The target was the large secreted protein from Mycobacteriaceae, or possibly one domain of it: MRTLLALTAAVLAVSTAPAASAETAVLPERPGGAGVVFTDNPAIVDPLPMRAESFSRVADDRAVAVHFTTGTPQCYGVHATVAETPETVTVDLRSGTLPEAVGQACILIAVAGTVDVPLQNPLGARQVLTAF

The starting binder was a nanobody, numbered here sequentially along its chain: QVQLVESGGGLVQPGGSLRLSCAASRSLTRFYSMGWYRQAPGKERESVASHYNDGSTEYADSVKGRFTISRDNAKNTVYLQMNSLKPEDTAVYYCTTFRRRAGLVSWGQGTQVTVSS

In silico complex, binder last:
Amino acid sequence: MRTLLALTAAVLAVSTAPAASAETAVLPERPGGAGVVFTDNPAIVDPLPMRAESFSRVADDRAVAVHFTTGTPQCYGVHATVAETPETVTVDLRSGTLPEAVGQACILIAVAGTVDVPLQNPLGARQVLTAF
Amino acid sequence: QVQLVESGGGLVQPGGSLRLSCAASRSLTRFYSMGWYRQAPGKERESVASHYNDGSTEYADSVKGRFTISRDNAKNTVYLQMNSLKPEDTAVYYCTTFRRRAGLVSWGQGTQVTVSS
Repeated sequence: MRTLLALTAAVLAVSTAPAASAETAVLPERPGGAGVVFTDNPAIVDPLPMRAESFSRVADDRAVAVHFTTGTPQCYGVHATVAETPETVTVDLRSGTLPEAVGQACILIAVAGTVDVPLQNPLGARQVLTAF
Repeated sequence: QVQLVESGGGLVQPGGSLRLSCAASRSLTRFYSMGWYRQAPGKERESVASHYNDGSTEYADSVKGRFTISRDNAKNTVYLQMNSLKPEDTAVYYCTTFRRRAGLVSWGQGTQVTVSS
């Protein structure tokens, strides 16, 4: 963990709280188009936070294409939510097993993926962050 | 998030041996499958050896009988013993982890193995 994460940690300088805090980082903008397309799936089993790798803008500016690495789409899925402020869009990306794949012998290979994540407001000039 | 650091690469003659090590930054639990991939110049990265959560192993056909993957959870380390090395084994070797239930993947920086007379 490097970069500007310290800025958000400084805001959370209440060090006496026992509750765990998610880390965040700037999500870099990169060209899209190479990864396997995943569809957002809120039903994934045993989801865990996953650091997104990059994002791309989409044509109408009302979503971001979020890029990541997970397992094959036959066995694994992702679920993404966003928290929006006037200055930032924070993507909370989760990865887990598809419900229909629970108990199956899944091939454990790394797959580059992408998922379109809708926004309430156009992205504009806001900074995109990844929570993990 | 797991950081992985490979070591043990180098230059070796055909027929020689090397032992690669991969140290993990955190405890490797039974939820992590571990593996080694390699990438030769101009080629795609390929799986070499895997050590699955249940203790089973799997090898690429090109290395079966010559390479052995092993795992020491107390040391947070996975090893690749490479025997009877051939020039076609020349590549950068990457350690990986795969958290089976979630599909979370980590990669090391790689270690160069060169097999040449």

All structures and binding effects below came from calculation rather than experiment.

The first step combined Y52R in CDR2 with F98M in CDR3, and the pair was predicted to boost binding. Binder residue 52 moved from the target's L108 to I107. M98 kept the phenylalanine's contacts with target G71, Y76, L108 and I109 and added A110, while binder S33 settled against L108. A flexible methionine may follow this hydrophobic surface better than a rigid ring, although neither mutation was tested alone. The double mutant became the current lead.

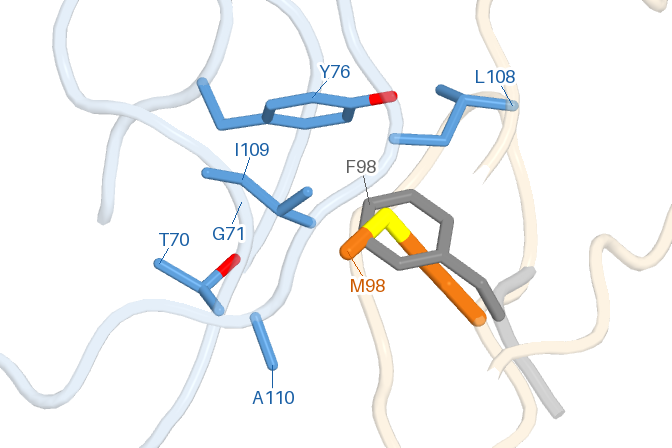
F98M near target G71, Y76, L108, I109 and A110, with the old side chain in gray, the new one in orange and target residues in blue. The close-ups each come from a single predicted structure, whose polar contacts are dashed; the text follows the consensus of the predictions, so the two can differ.

With L104K, the modelled interaction got weaker. The binder's leucine had rested on target L48 and M50. Lysine kept L48 and hydrogen-bonded to the backbone of P49, but let go of M50. The new bond probably did not repay the loss of packing and the cost of placing a charge on a greasy patch.

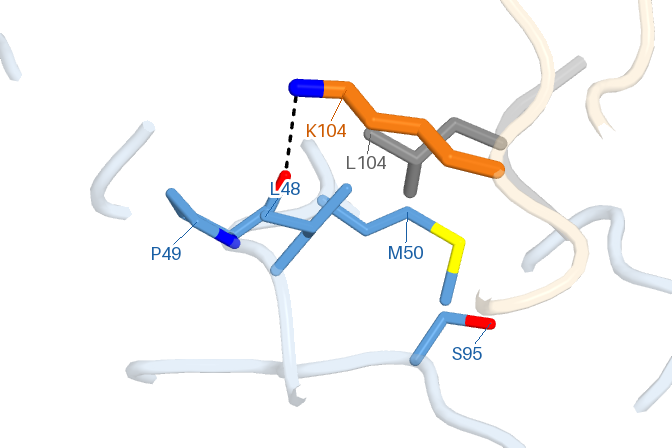
L104K beside target L48, P49 and M50.

G103S was strongly disfavored by the calculation. The binder's glycine had made a backbone hydrogen bond to target T70, and with serine the complex could no longer be modelled reliably. That left no contacts to interpret, though a hydroxyl may have been hard to accommodate there.

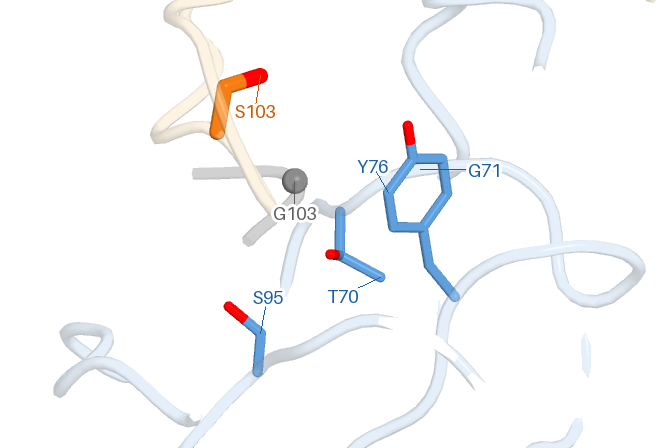
G103S with target T70, G71, Y76 and S95.

Together, N53S, R99Y and A102G scored far below the current lead. At binder position 53, serine only grazed target L108, against which asparagine had packed. G102 kept its backbone hydrogen bond to target S95 but lacked the methyl that had touched L48. Y99 lay against L48 more firmly than arginine had, and binder R101 gained a salt bridge to target D46. Trimming two side chains plausibly outweighed those gains.

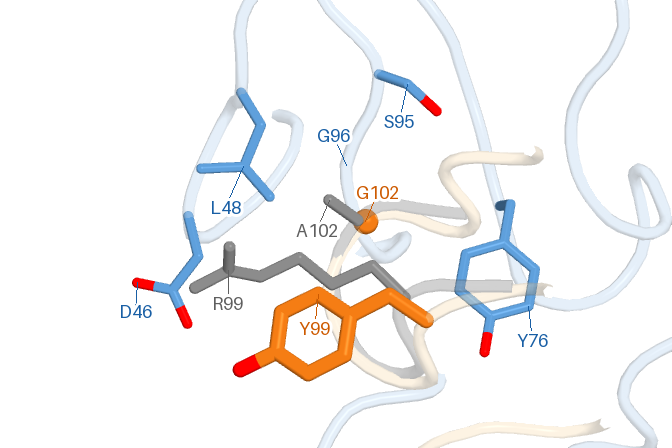
A102G and R99Y near target D46, L48 and S95.

Next came S33T in CDR1, which was predicted to diminish binding sharply. The binder's serine had sat against target L108, and the threonine variant gave no dependable docking. One extra methyl on a branched side chain may have been too much for a close fit.

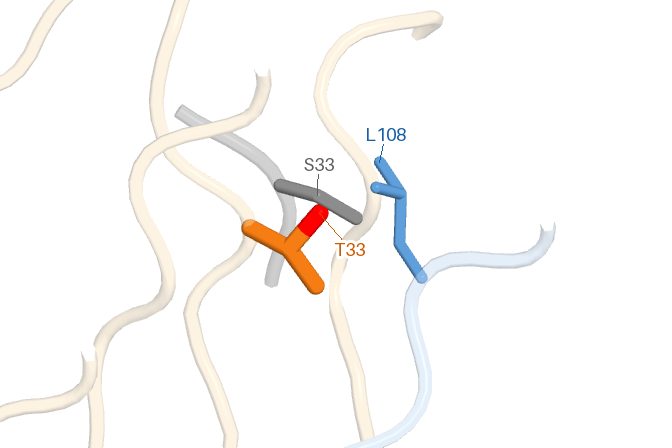
S33T next to target L108.

The calculation disfavored R101V. The binder's arginine had only brushed target D46 in the current lead, and valine made no lasting contact. So slight a contact explained little, but a positive charge near that aspartate may have helped even without a stable salt bridge.

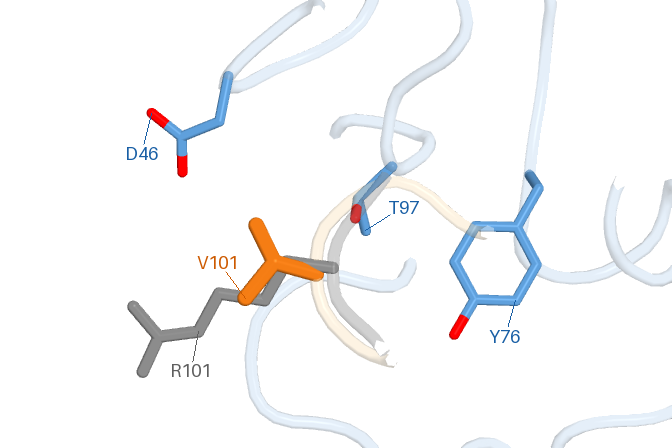
R101V with target D46, Y76 and T97.

G103A made the modelled interaction stronger. Where glycine had offered a backbone hydrogen bond to target T70, alanine packed against both T70 and Y76. Around it, binder R45 formed a salt bridge with target E53, R101 hydrogen-bonded to the D46 backbone, and M98 traded G71 for T70, while R100 lost touch with L108. The methyl probably filled a small nonpolar hollow, which would also explain why the more polar serine had fared so badly. This variant became the current lead.

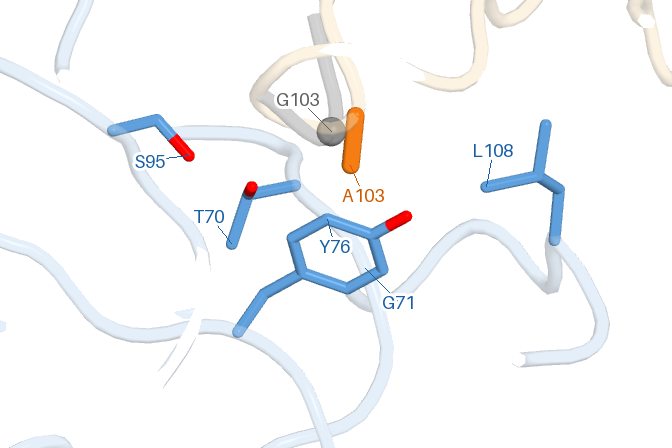
G103A among target T70, G71, Y76 and S95.

R101I scored below that design. The binder's arginine had by now been bonding to the backbone of target D46 and leaning on L48, whereas isoleucine kept only a faint touch on L48. Like valine, it lacked the reach, charge and hydrogen-bond donors that seemed useful here.

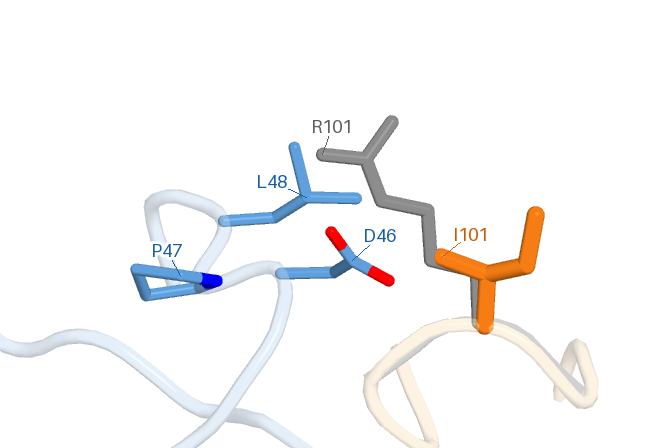
R101I beside target D46, P47 and L48.

Pairing A103H with L104V was predicted to cause a large drop in binding. The binder's alanine had fitted against target T70 and Y76 and its leucine against L48 and M50, but the double mutant had no trustworthy placement. Histidine may have overfilled the first site, or valine fallen short of the second.

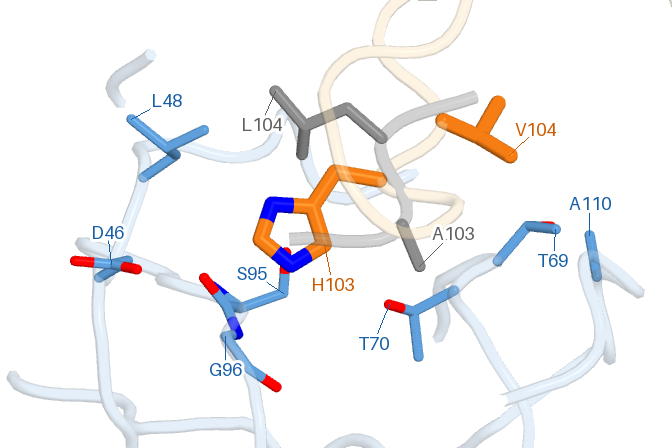
A103H and L104V with target L48, T69, T70 and S95.

The combination of R101N, A103V and L104Y also scored far below the current lead, and the nanobody docked differently. Its N101 still bonded to the backbone of target D46 and now met S95, G96 and T97. V103 left T70 and Y76 for M50, while Y104 left L48 and M50 for T69, T70 and A110. The two neighbors had roughly swapped patches, suggesting that the larger side chains did not fit the original arrangement.

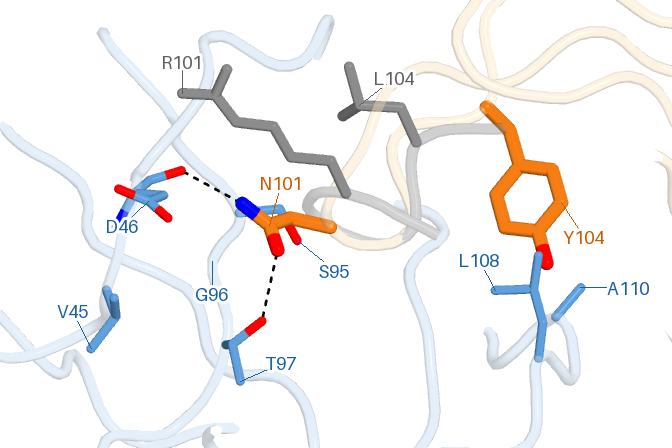
R101N and L104Y near target D46, S95, G96, T97 and A110.

When S33G and R100Y were introduced together, the modelled interaction got much weaker and no convincing complex emerged. Binder S33 had been packing against target L108 and hydrogen-bonding to its backbone, and R100 had made a backbone hydrogen bond to target Y76. Glycine removed the serine side chain and tyrosine brought a bulky ring into CDR3, so either could have been responsible.

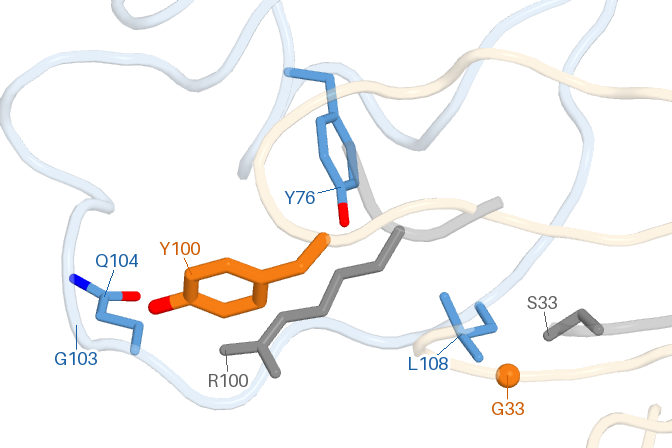
R100Y and S33G with target Y76, Q104 and L108.

The following step, L28I and R30S in CDR1 plus R52Y, was favored by the calculation. Binder positions 28 and 30 made no persistent contact before or after. The restored Y52 lay on target I107 and I109, just as arginine had, and the salt bridge from binder R45 to target E53 disappeared. The contacts did not explain the gain, though an aromatic ring may suit two isoleucines better, or CDR1 may have benefited indirectly. All three mutations were carried into the current lead.

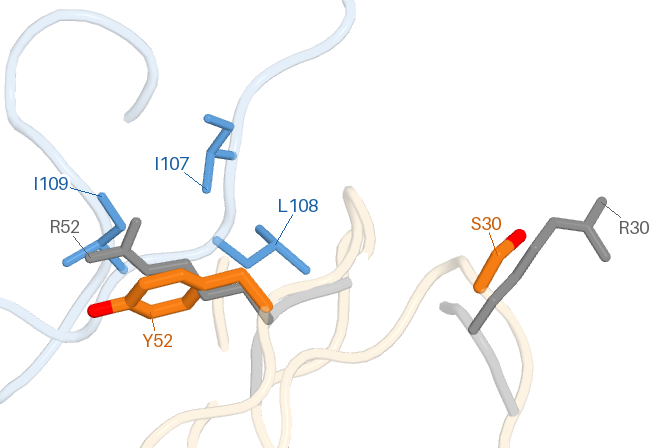
R52Y and R30S, shown with target I107, L108 and I109.

Y32E with S33L was predicted to diminish binding. Binder residue 32 remained at the fringe of target L108, but L33 lost the serine's hydrogen bond and snug contact with that residue. Binder Y52 came off I107 and I109, and N53 lost its bond to the L108 backbone. New contacts from binder Y37 to target A110 and from R100 to the C106 backbone did not compensate. The larger leucine may have pushed CDR2 away, though the glutamate could have contributed.

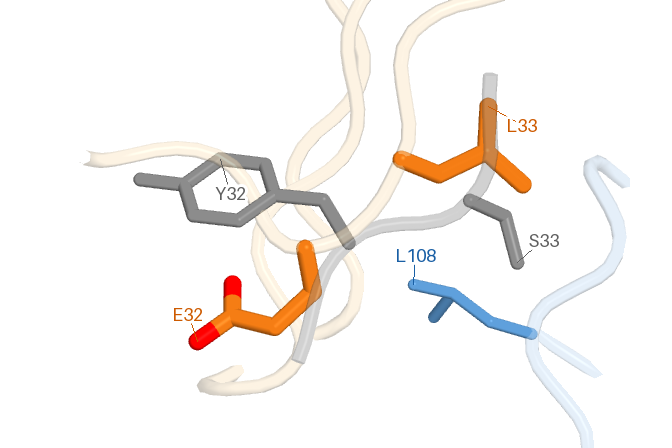
S33L and Y32E next to target L108.

E58D left predicted binding essentially unchanged. Neither acid engaged the target from this CDR2 position, so shortening it had little to act on. The salt bridge between binder R45 and target E53 returned without evident benefit, and the current lead stayed as it was.

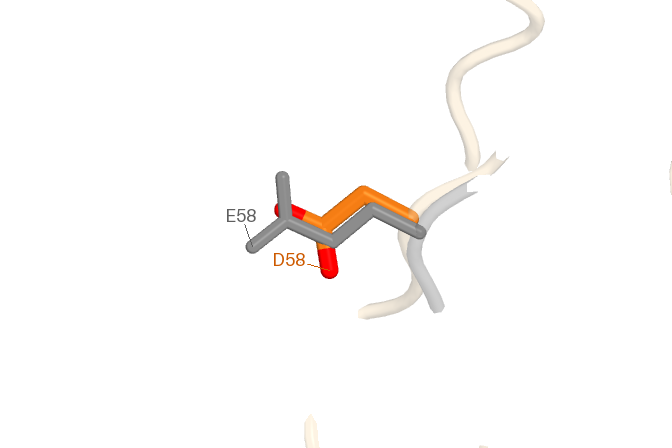
E58D, with no target residue close enough to be drawn.

Y32E, S33L and N53S together were heavily disfavored by the calculation. Binder E32 and L33 again only skimmed target L108. N53 had bonded to the backbone of C106 and L108 and packed on I107 and L108, and serine kept none of this. Binder Y52 and D54 also left the target's I107, and Y52 left I109, while R100, A102 and W107 found new hydrogen bonds. The drop was larger than for Y32E and S33L alone, which suggested that the asparagine mattered in its own right.

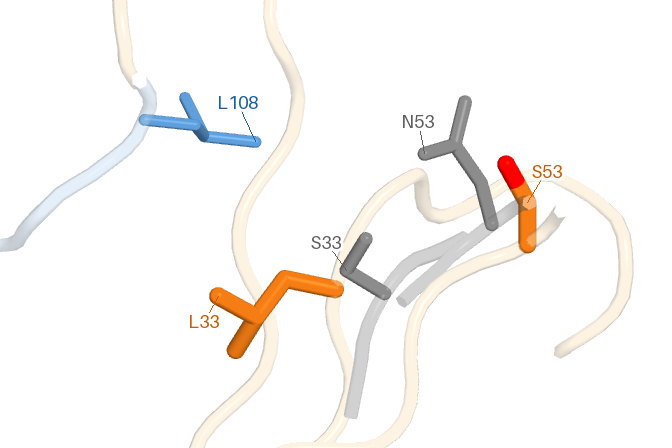
N53S and S33L near target L108, with the old binder laid onto the new pose.

The best design overall carried L28I, R30S, F98M and G103A, with position 52 back at tyrosine. It scored far above the starting nanobody, and its interface was predicted with confidence: QVQLVESGGGLVQPGGSLRLSCAASRSITSFYSMGWYRQAPGKERESVASHYNDGSTEYADSVKGRFTISRDNAKNTVYLQMNSLKPEDTAVYYCTTMRRRAALVSWGQGTQVTVSS

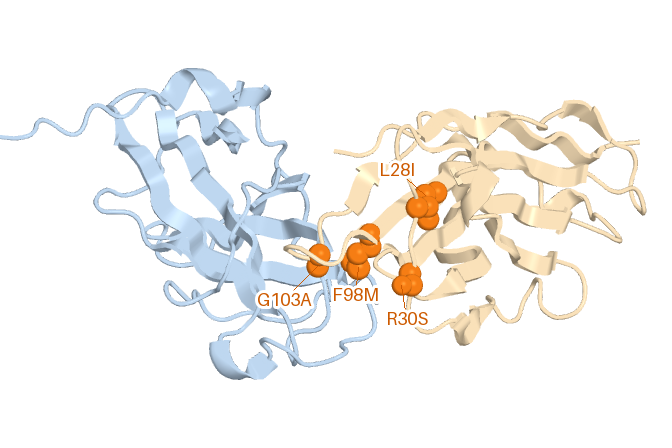
The whole final complex, with the target in pale blue, the binder in pale orange and the side chains that differ from the start as orange spheres.

For this target, the predictions favored a binder that held the hydrophobic loop from C106 to A110 through both its side chains and its backbone. Binder S33 and N53 supplied compact polar groups for the backbone hydrogen bonds, while Y52 and M98 covered the nonpolar surface. In CDR3, the preferred arrangement was alanine at 103 against target T70 and Y76, leucine at 104 on L48 and M50, and arginine at 101 reaching toward D46, with the backbone of R100 and A102 bonded to Y76 and S95.

The calculations argued against a hydroxyl at binder position 103, a positive charge at 104 and branched hydrophobic residues at 101. Every design that replaced S33 or N53, or went larger than alanine at 103, also scored lower, although most of those carried other mutations. A salt bridge to target E53 appeared dispensable, and extra polar contacts did not make up for lost packing.